# Designing a nanobody against a molybdopterin synthase sulfur carrier

The target is the sulfur carrier subunit of molybdopterin synthase from Gammaproteobacteria, and the binder is a 125-residue nanobody.

Target sequence: MKILFFAQLKEQLGIDSVDVHISEQTTAKQLLQHLVKENPQWQAFLERDDLMCAVDQVMLSPQDIQNQPIANTQEVAFFPPVTGG

Starting nanobody: QVQLQESGGGTVQPGGSLKLSCSAAPELFSALETHGWFRQAPGQEREFVAGIRASGGRTYYADSVKGRFTISRDNAMNAVYLQMNSVKAEDTAVYYCAALPVPLRGYRDEYFQYWGQGTQVTVSS

Computed backbone of the complex, before any changes:
């Protein structure tokens, strides 16, 4: 699957995309855990409960981030929420 | 702090034209992939008007404005525009600029992360 990083997250990671193949059924939450395991330097930026996610250009709800399966043929985008007052 | 700034609102006669602008700081604008215009009339829910993608320049329009409004993007000016032609009384609303850093297959207002404060458009004789 192709994983895309946008906005501040792209800048923090220093990369805009990675290709990952996962043989098991995975969710966006589990995908983030996998990325941190393979890239420990990314822990500070990916190990958070508030990242936004879109799959094939469709936004996921917080429930879908935890529960919706993602196929290796799909495109997954991560980006941070807007923080502001 | 407002991250998108709308301008160009005002009063216009039926059948007239008005051009709305939406700008952002260069660093923010360069990170935004999807821009949209939404509007909210008194007592109504906010509705989609028009959208544009940075990549490829693809545009989308609500049926109620198709053929009358044109959305465009100017990377040099860090702005998105809504050209409103042949305006009608039902176009009276507060117009909001919205954006986010990823491409989307739908323009639902709950998907957008960045919003302006709105600019009033009033169509009156």
């Amino acid at each position: 699957m192709k994983i895309l990083f946008f906005a501040q997250l792209k800048e923090q990671l220093g990369i805009d995309s990675v290709d990952v193949h996962i043989s098991e059924q995975t969710t966006a939450k589990q995908l983030l855990q996998h990325l941190v395991k393979e890239n420990p330097q990314w822990q500070a930026f990916l190990e958070r409960d508030d990242l936004m996610c879109a799959v094939d250009q469709v936004m996921l709800s917080p429930q879908d981030i935890q529960n919706q399966p993602i196929a290796n043929t799909q495109e997954v985008a991560f980006f941070p929420p807007v923080t502001g007052g | 702090q407002v991250q998108l700034q709308e301008s160009g609102g005002g009063t216009v006669q039926p059948g007239g034209s008005l051009k709305l602008s939406c700008s952002a700081a260069p660093e923010l604008f360069s990170a935004l992939e999807t821009h949209g215009w939404f509007r909210q009339a008194p007592g109504q829910e906010r509705e989609f008007v028009a959208g544009i993608r940075a990549s490829g320049g693809r545009t989308y329009y609500a049926d109620s404005v198709k053929g009358r409004f044109t959305i465009s993007r100017d990377n040099a000016m860090n702005a998105v525009y809504l050209q409103m032609n042949s305006v009608k009384a039902e176009d009276t609303a507060v117009y909001y600029c919205a954006a986010l850093p990823v491409p989307l297959r739908g323009y639902r207002d709950e998907y957008f992360q960045y919003w302006g404060q709105g600019t009033q458009v009033t169509v009156s004789s």

The target site comprises strand residues M52, A54, A77 and F79, loop residues F6, A7, D56, Q57, V58, M59, V82 and G85, and E11 on a helix. Numbering runs sequentially along each chain, not by an antibody scheme.

All structures and binding changes here are computed, not measured. Each variant is made from, and compared with, the incumbent, the best design so far. Mutations are always in the binder.

## V102->L

Should V102->L be avoided?

Prediction: Yes, binding drops. Leucine lengthens this hydrophobic CDR3 side chain, but neither the starting design nor the variant docks convincingly, so contacts cannot explain the loss. The start remains the incumbent.

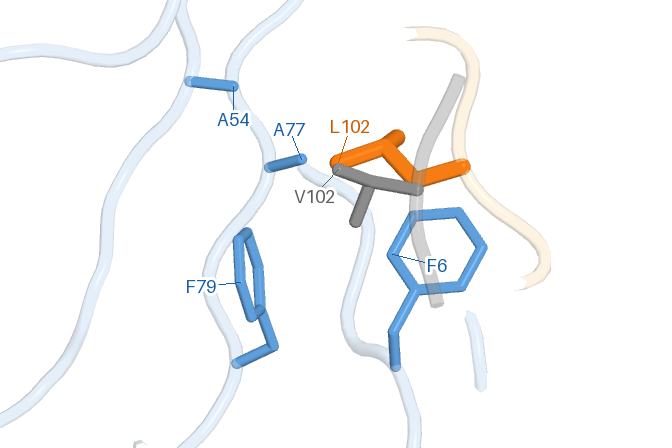
V102->L near target F6, A54, A77 and F79, with the old side chain gray, the new one orange and target residues blue. The close-ups each come from a single predicted structure, whose polar contacts are dashed; the text goes by what most predictions agree on, which may be fewer bonds.

## P101->R + Y111->F

Would P101->R + Y111->F be a step backward for this binder?

Prediction: Yes, binding worsens. CDR3 trades a rigid proline for a flexible cation and loses a tyrosine hydroxyl. The binding mode stays uncertain, and neither mutation can be singled out. Both are dropped.

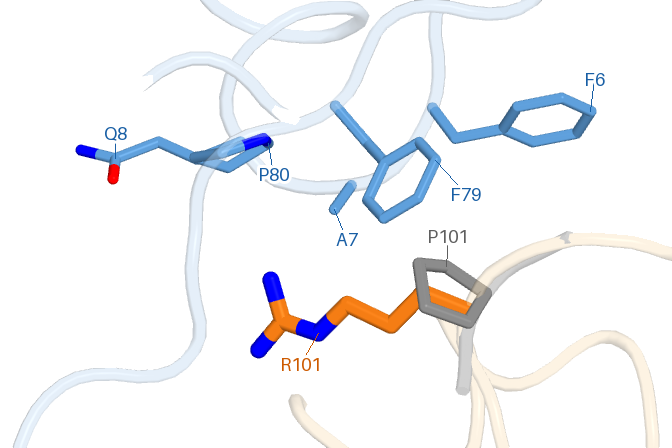
P101->R beside target F6, A7, Q8, F79 and P80.

## Y111->W

Should Y111->W be considered a gain-of-binding variant?

Prediction: Yes, it gains binding. A well-defined complex appears, with W111 in CDR3 resting against target V58 and M59. The broad indole ring probably covers these hydrophobic side chains better than tyrosine can. This variant becomes the incumbent.

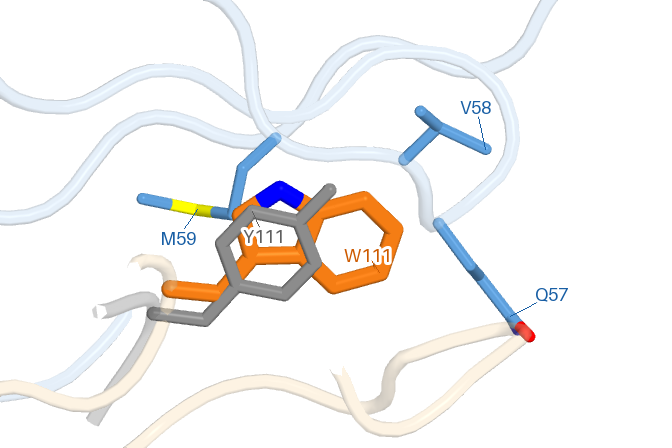
Y111->W with target Q57, V58 and M59.

## Q113->M

What happens to binding if we go with Q113->M?

Prediction: It gets weaker. Q113 in CDR3 lies against target F79 and V82. Methionine might seem suited to such nonpolar neighbors, yet the variant cannot be placed reliably. Glutamine stays.

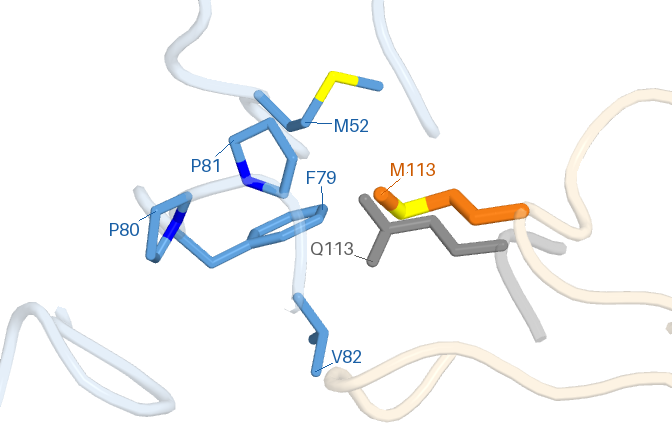
Q113->M amid target M52, F79, P80, P81 and V82.

## P103->T + L104->H

What's the binding verdict on P103->T + L104->H?

Prediction: Strongly unfavorable, with much weaker binding. In the incumbent's CDR3, P103 contacts target F6 and Q57, and L104 contacts M59. The variant has no dependable docking position. Making both residues more polar may spoil their packing, though their separate effects are unknown. The pair is discarded.

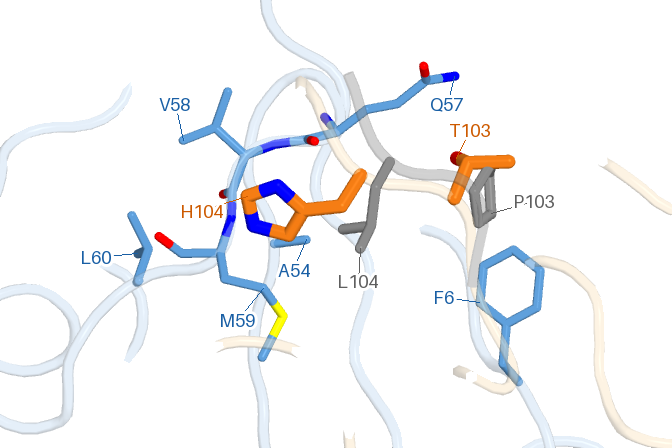
P103->T + L104->H overlaid on the earlier design's pose, with target F6, Q57 and M59.

## P103->H

How does P103->H affect the binder's affinity for the target?

Prediction: Affinity decreases. Proline's fit against target F6 and Q57 gives way to an uncertain interface. Its compact ring probably supplies both packing and a backbone constraint that histidine cannot reproduce. P103 is retained.

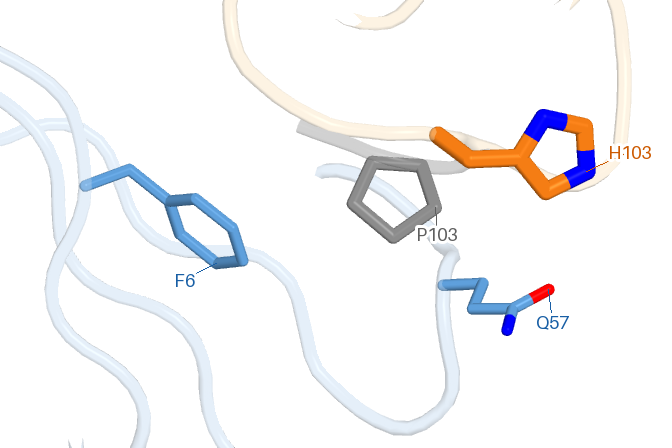
P103->H next to target F6 and Q57.

## L104->H + R105->S

Should L104->H + R105->S be avoided?

Prediction: Yes, binding drops sharply. In the incumbent, L104 meets target M59, while its CDR3 neighbor R105 lies along Q57 and forms a backbone-to-backbone hydrogen bond with it. The variant finds no clear binding mode. Serine could still make that bond, so lost side-chain packing at either position is a plausible cause. Neither mutation is kept.

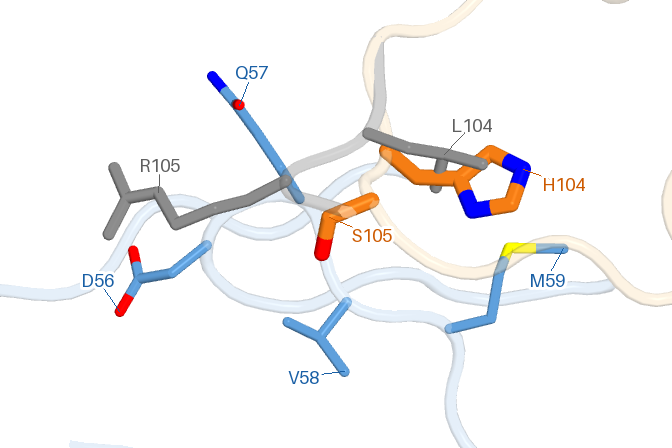
L104->H + R105->S with target D56, Q57, V58 and M59.

## W111->F

Would W111->F be a step backward for this binder?

Prediction: Yes, binding worsens. Tryptophan covers target V58 and M59, whereas phenylalanine, like the original tyrosine, leaves the docking unresolved. An aromatic ring alone seems insufficient, and the larger indole stays.

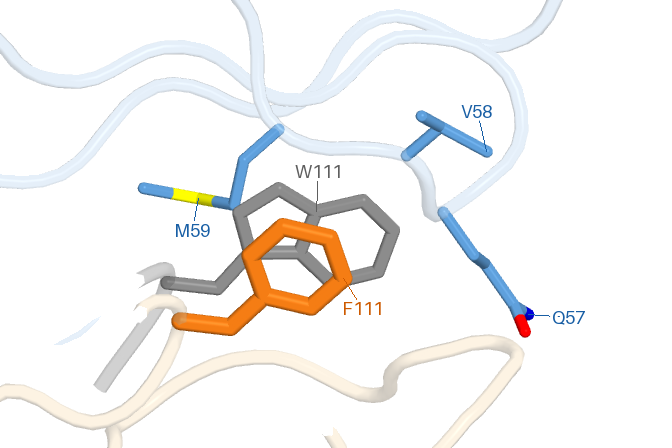
W111->F beside target Q57, V58 and M59.

## L100->G

Should L100->G be considered a gain-of-binding variant?

Prediction: No, it loses a great deal of binding. L100 in CDR3 touches target F79, and with glycine no trustworthy complex forms. Glycine removes the side chain and also loosens the backbone, either of which could matter. The incumbent stands.

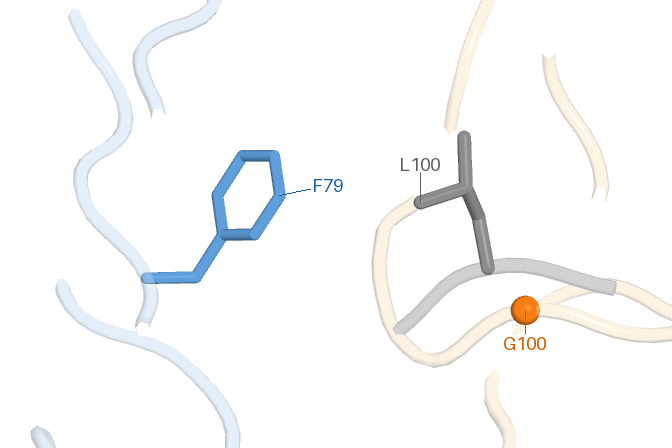
L100->G near target F79.

## R53->Q + R108->P

What happens to binding if we go with R53->Q + R108->P?

Prediction: It improves. R53 in CDR2 only grazes target Q57, and Q53 has no lasting contact. Position 108 in CDR3 makes no consistent contact before or after. Contacts do not explain the gain, though reduced positive charge or a stiffer loop might. Both mutations carry forward.

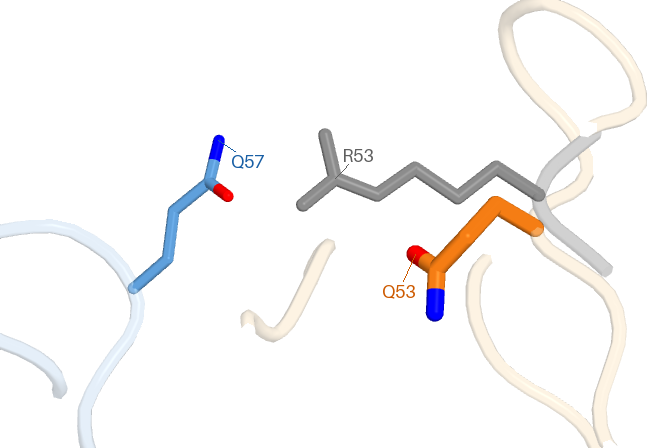
R53->Q with target Q57.

## A31->D

What's the binding verdict on A31->D?

Prediction: Favorable, with stronger binding. Both alanine and aspartate at this CDR1 position sit against target A7. Aspartate also comes close to the negatively charged target E11, which would ordinarily repel it, so the contacts leave the gain unexplained. D31 joins the incumbent.

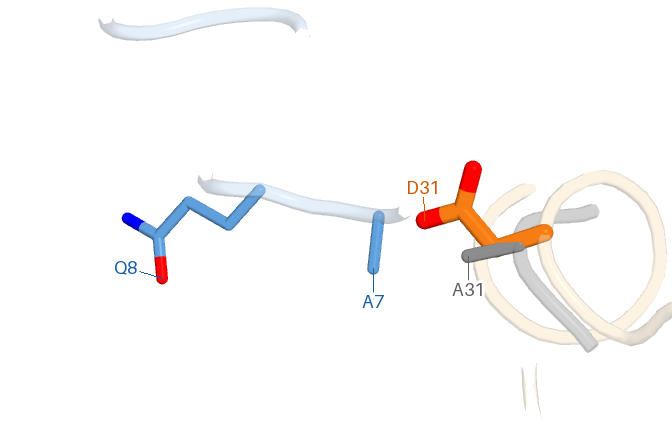
A31->D beside target A7 and Q8.

## V102->F + R105->L

How does V102->F + R105->L affect affinity for the target?

Prediction: Affinity decreases greatly. In the incumbent, V102 nestles against target F6 and F79. R105 lies along Q57 and hydrogen-bonds to the backbones of D56 and Q57. The variant has no reliable placement. Phenylalanine may crowd the target's rings, and leucine has no polar side-chain group, but the effects cannot be separated. Both are dropped.

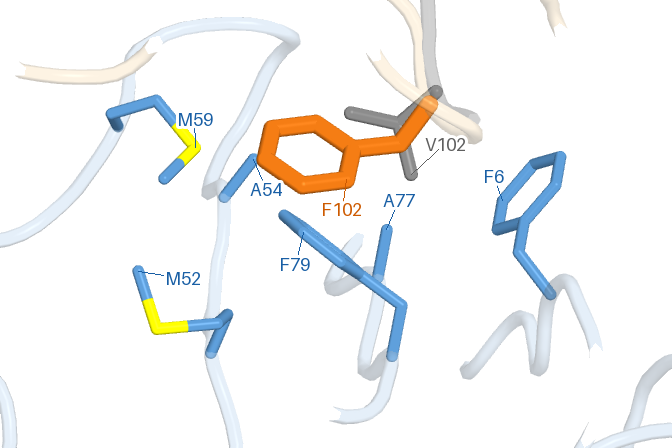
V102->F overlaid on the earlier design's pose, with target F6, M52, A54 and F79.

## Q113->M with D31, Q53 and P108

Should Q113->M be avoided in this background?

Prediction: Yes, binding drops. Q113 now contacts target M52 and V82 and hydrogen-bonds to the V82 backbone. Methionine packs against F79, P81 and V82 but loses that bond, which may contribute to the decline. Glutamine stays.

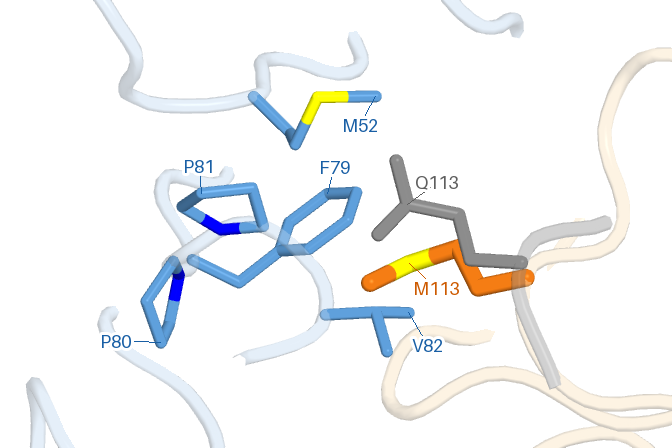
Q113->M among target M52, F79, P80, P81 and V82.

## H35->N + L100->A

Would H35->N + L100->A be a step backward for this binder?

Prediction: No, a step forward. Position 35 in CDR1 has no persistent target contact either way, and A100 gives up leucine's contact with target F79. Elsewhere, binder R105 gains packing against target V58, while binder P101 loses contact with target A7.

Leucine is therefore dispensable here, which suggests that glycine's flexibility contributed to the earlier loss. The smaller residues may let CDR3 settle differently, but neither earns individual credit. Both carry forward.

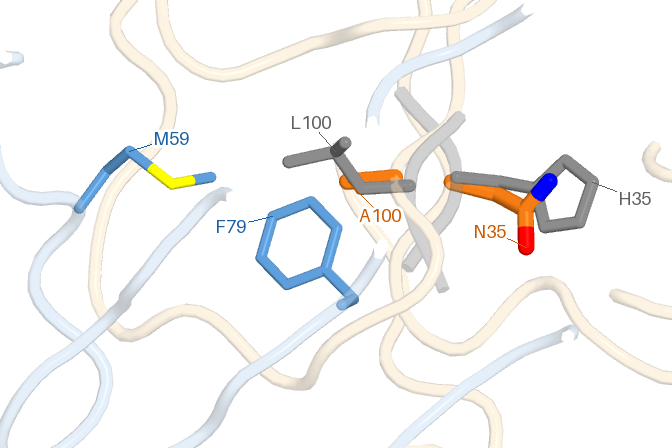
H35->N + L100->A with target M59 and F79.

## Q113->M with N35 and A100

Should Q113->M be considered a gain-of-binding variant in this background?

Prediction: No, binding is about the same. Q113 contacts target F79 and V82, now without the hydrogen bond, and methionine contacts both as well as P81. The extra packing brings no clear benefit, and the cost of this mutation seems to depend on context. The incumbent stands.

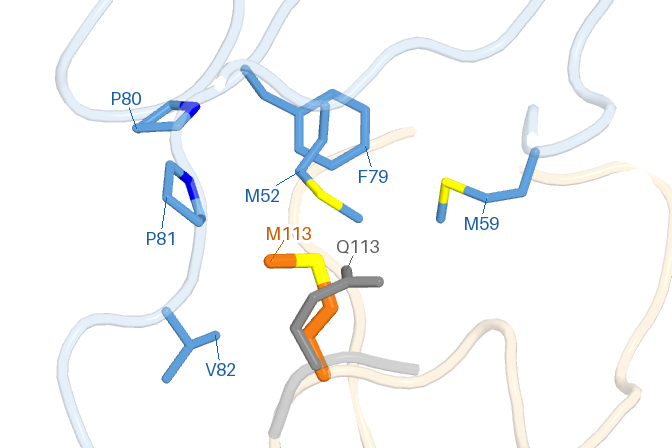
Q113->M near target M52, F79, P81 and V82.

## Y107->F

What happens to binding if we go with Y107->F?

Prediction: It improves. Neither residue at this CDR3 position holds a contact with the target, but binder Q53 gains a hydrogen bond to target Q57. Removing the hydroxyl probably acts indirectly, by shifting the loops. This variant becomes the incumbent.

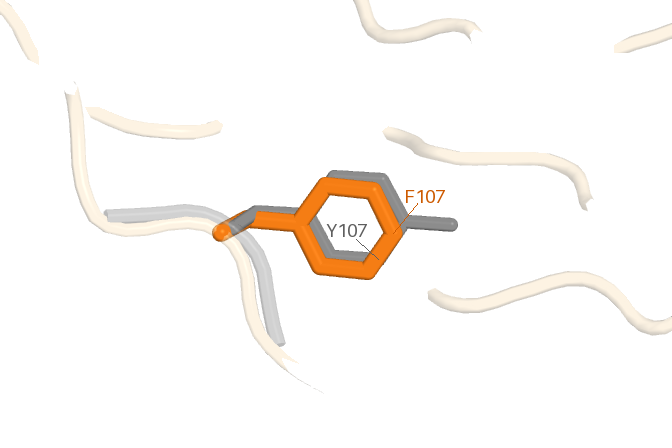
Y107->F, with no target residue near enough to be drawn.

## L104->V

What's the binding verdict on L104->V?

Prediction: Strongly unfavorable, with much weaker binding. Leucine reaches target M59, whereas the valine variant no longer docks convincingly. Valine is hydrophobic but shorter and branched nearer the backbone. Together with the histidine variants, this suggests that the position needs leucine's shape as well as its nonpolar character. L104 stays.

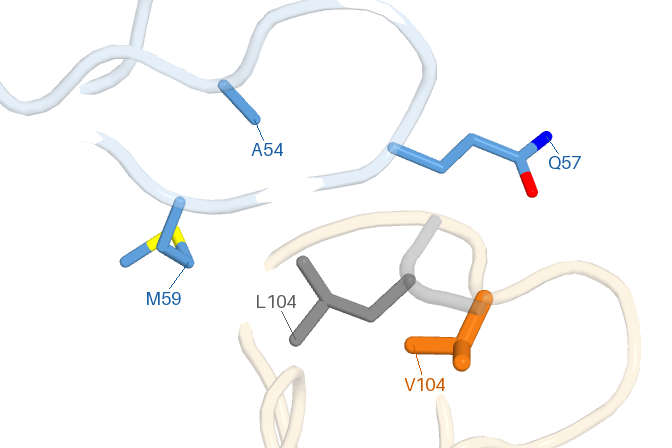
L104->V beside target A54, Q57 and M59.

## The resulting design

The best design is the Y107->F variant, which carries A31->D + H35->N + R53->Q + L100->A + Y107->F + R108->P + Y111->W. It is predicted to bind far better than the start, with a confidently modelled interface.

Final nanobody: QVQLQESGGGTVQPGGSLKLSCSAAPELFSDLETNGWFRQAPGQEREFVAGIQASGGRTYYADSVKGRFTISRDNAMNAVYLQMNSVKAEDTAVYYCAAAPVPLRGFPDEWFQYWGQGTQVTVSS

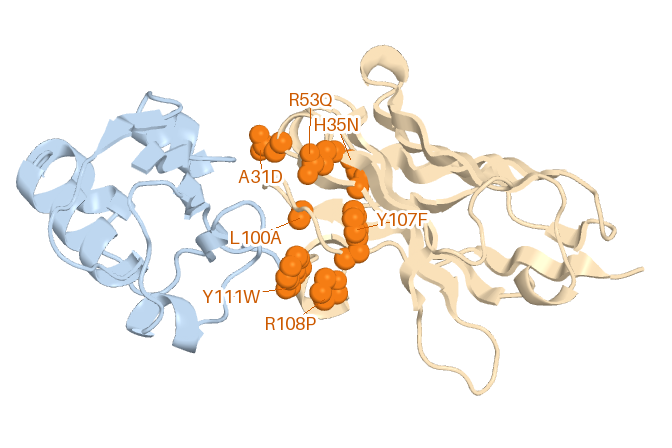
The whole final complex, with the target pale blue, the binder pale orange and side chains that differ from the start as orange spheres.

## What this target wants from a binder

The predictions favor a closely fitted, largely hydrophobic CDR3. Binder P101, V102 and P103 cover the target's F6 and F79 rings, with a compact valine preferred at 102 and proline at 103. Target M59 takes leucine at binder position 104, and V58 and M59 together take tryptophan at 111. Binder Q113 and Y114 lie against target V82.

Target Q57 is the polar anchor, hydrogen-bonding to binder Q53 and to the backbone of R105, a residue replaced only in paired mutations. In CDR1, binder D31 and E33 meet target A7 and F6, respectively. The predictions also favor F107 and the pairs Q53 with P108 and N35 with A100, probably in part through loop shape.

They argue against enlarging V102, replacing P103 or L104, putting a smaller ring at 111, or using glycine at 100. Methionine at 113 is at best neutral in the models, so added hydrophobic contact is no guarantee of better predicted binding.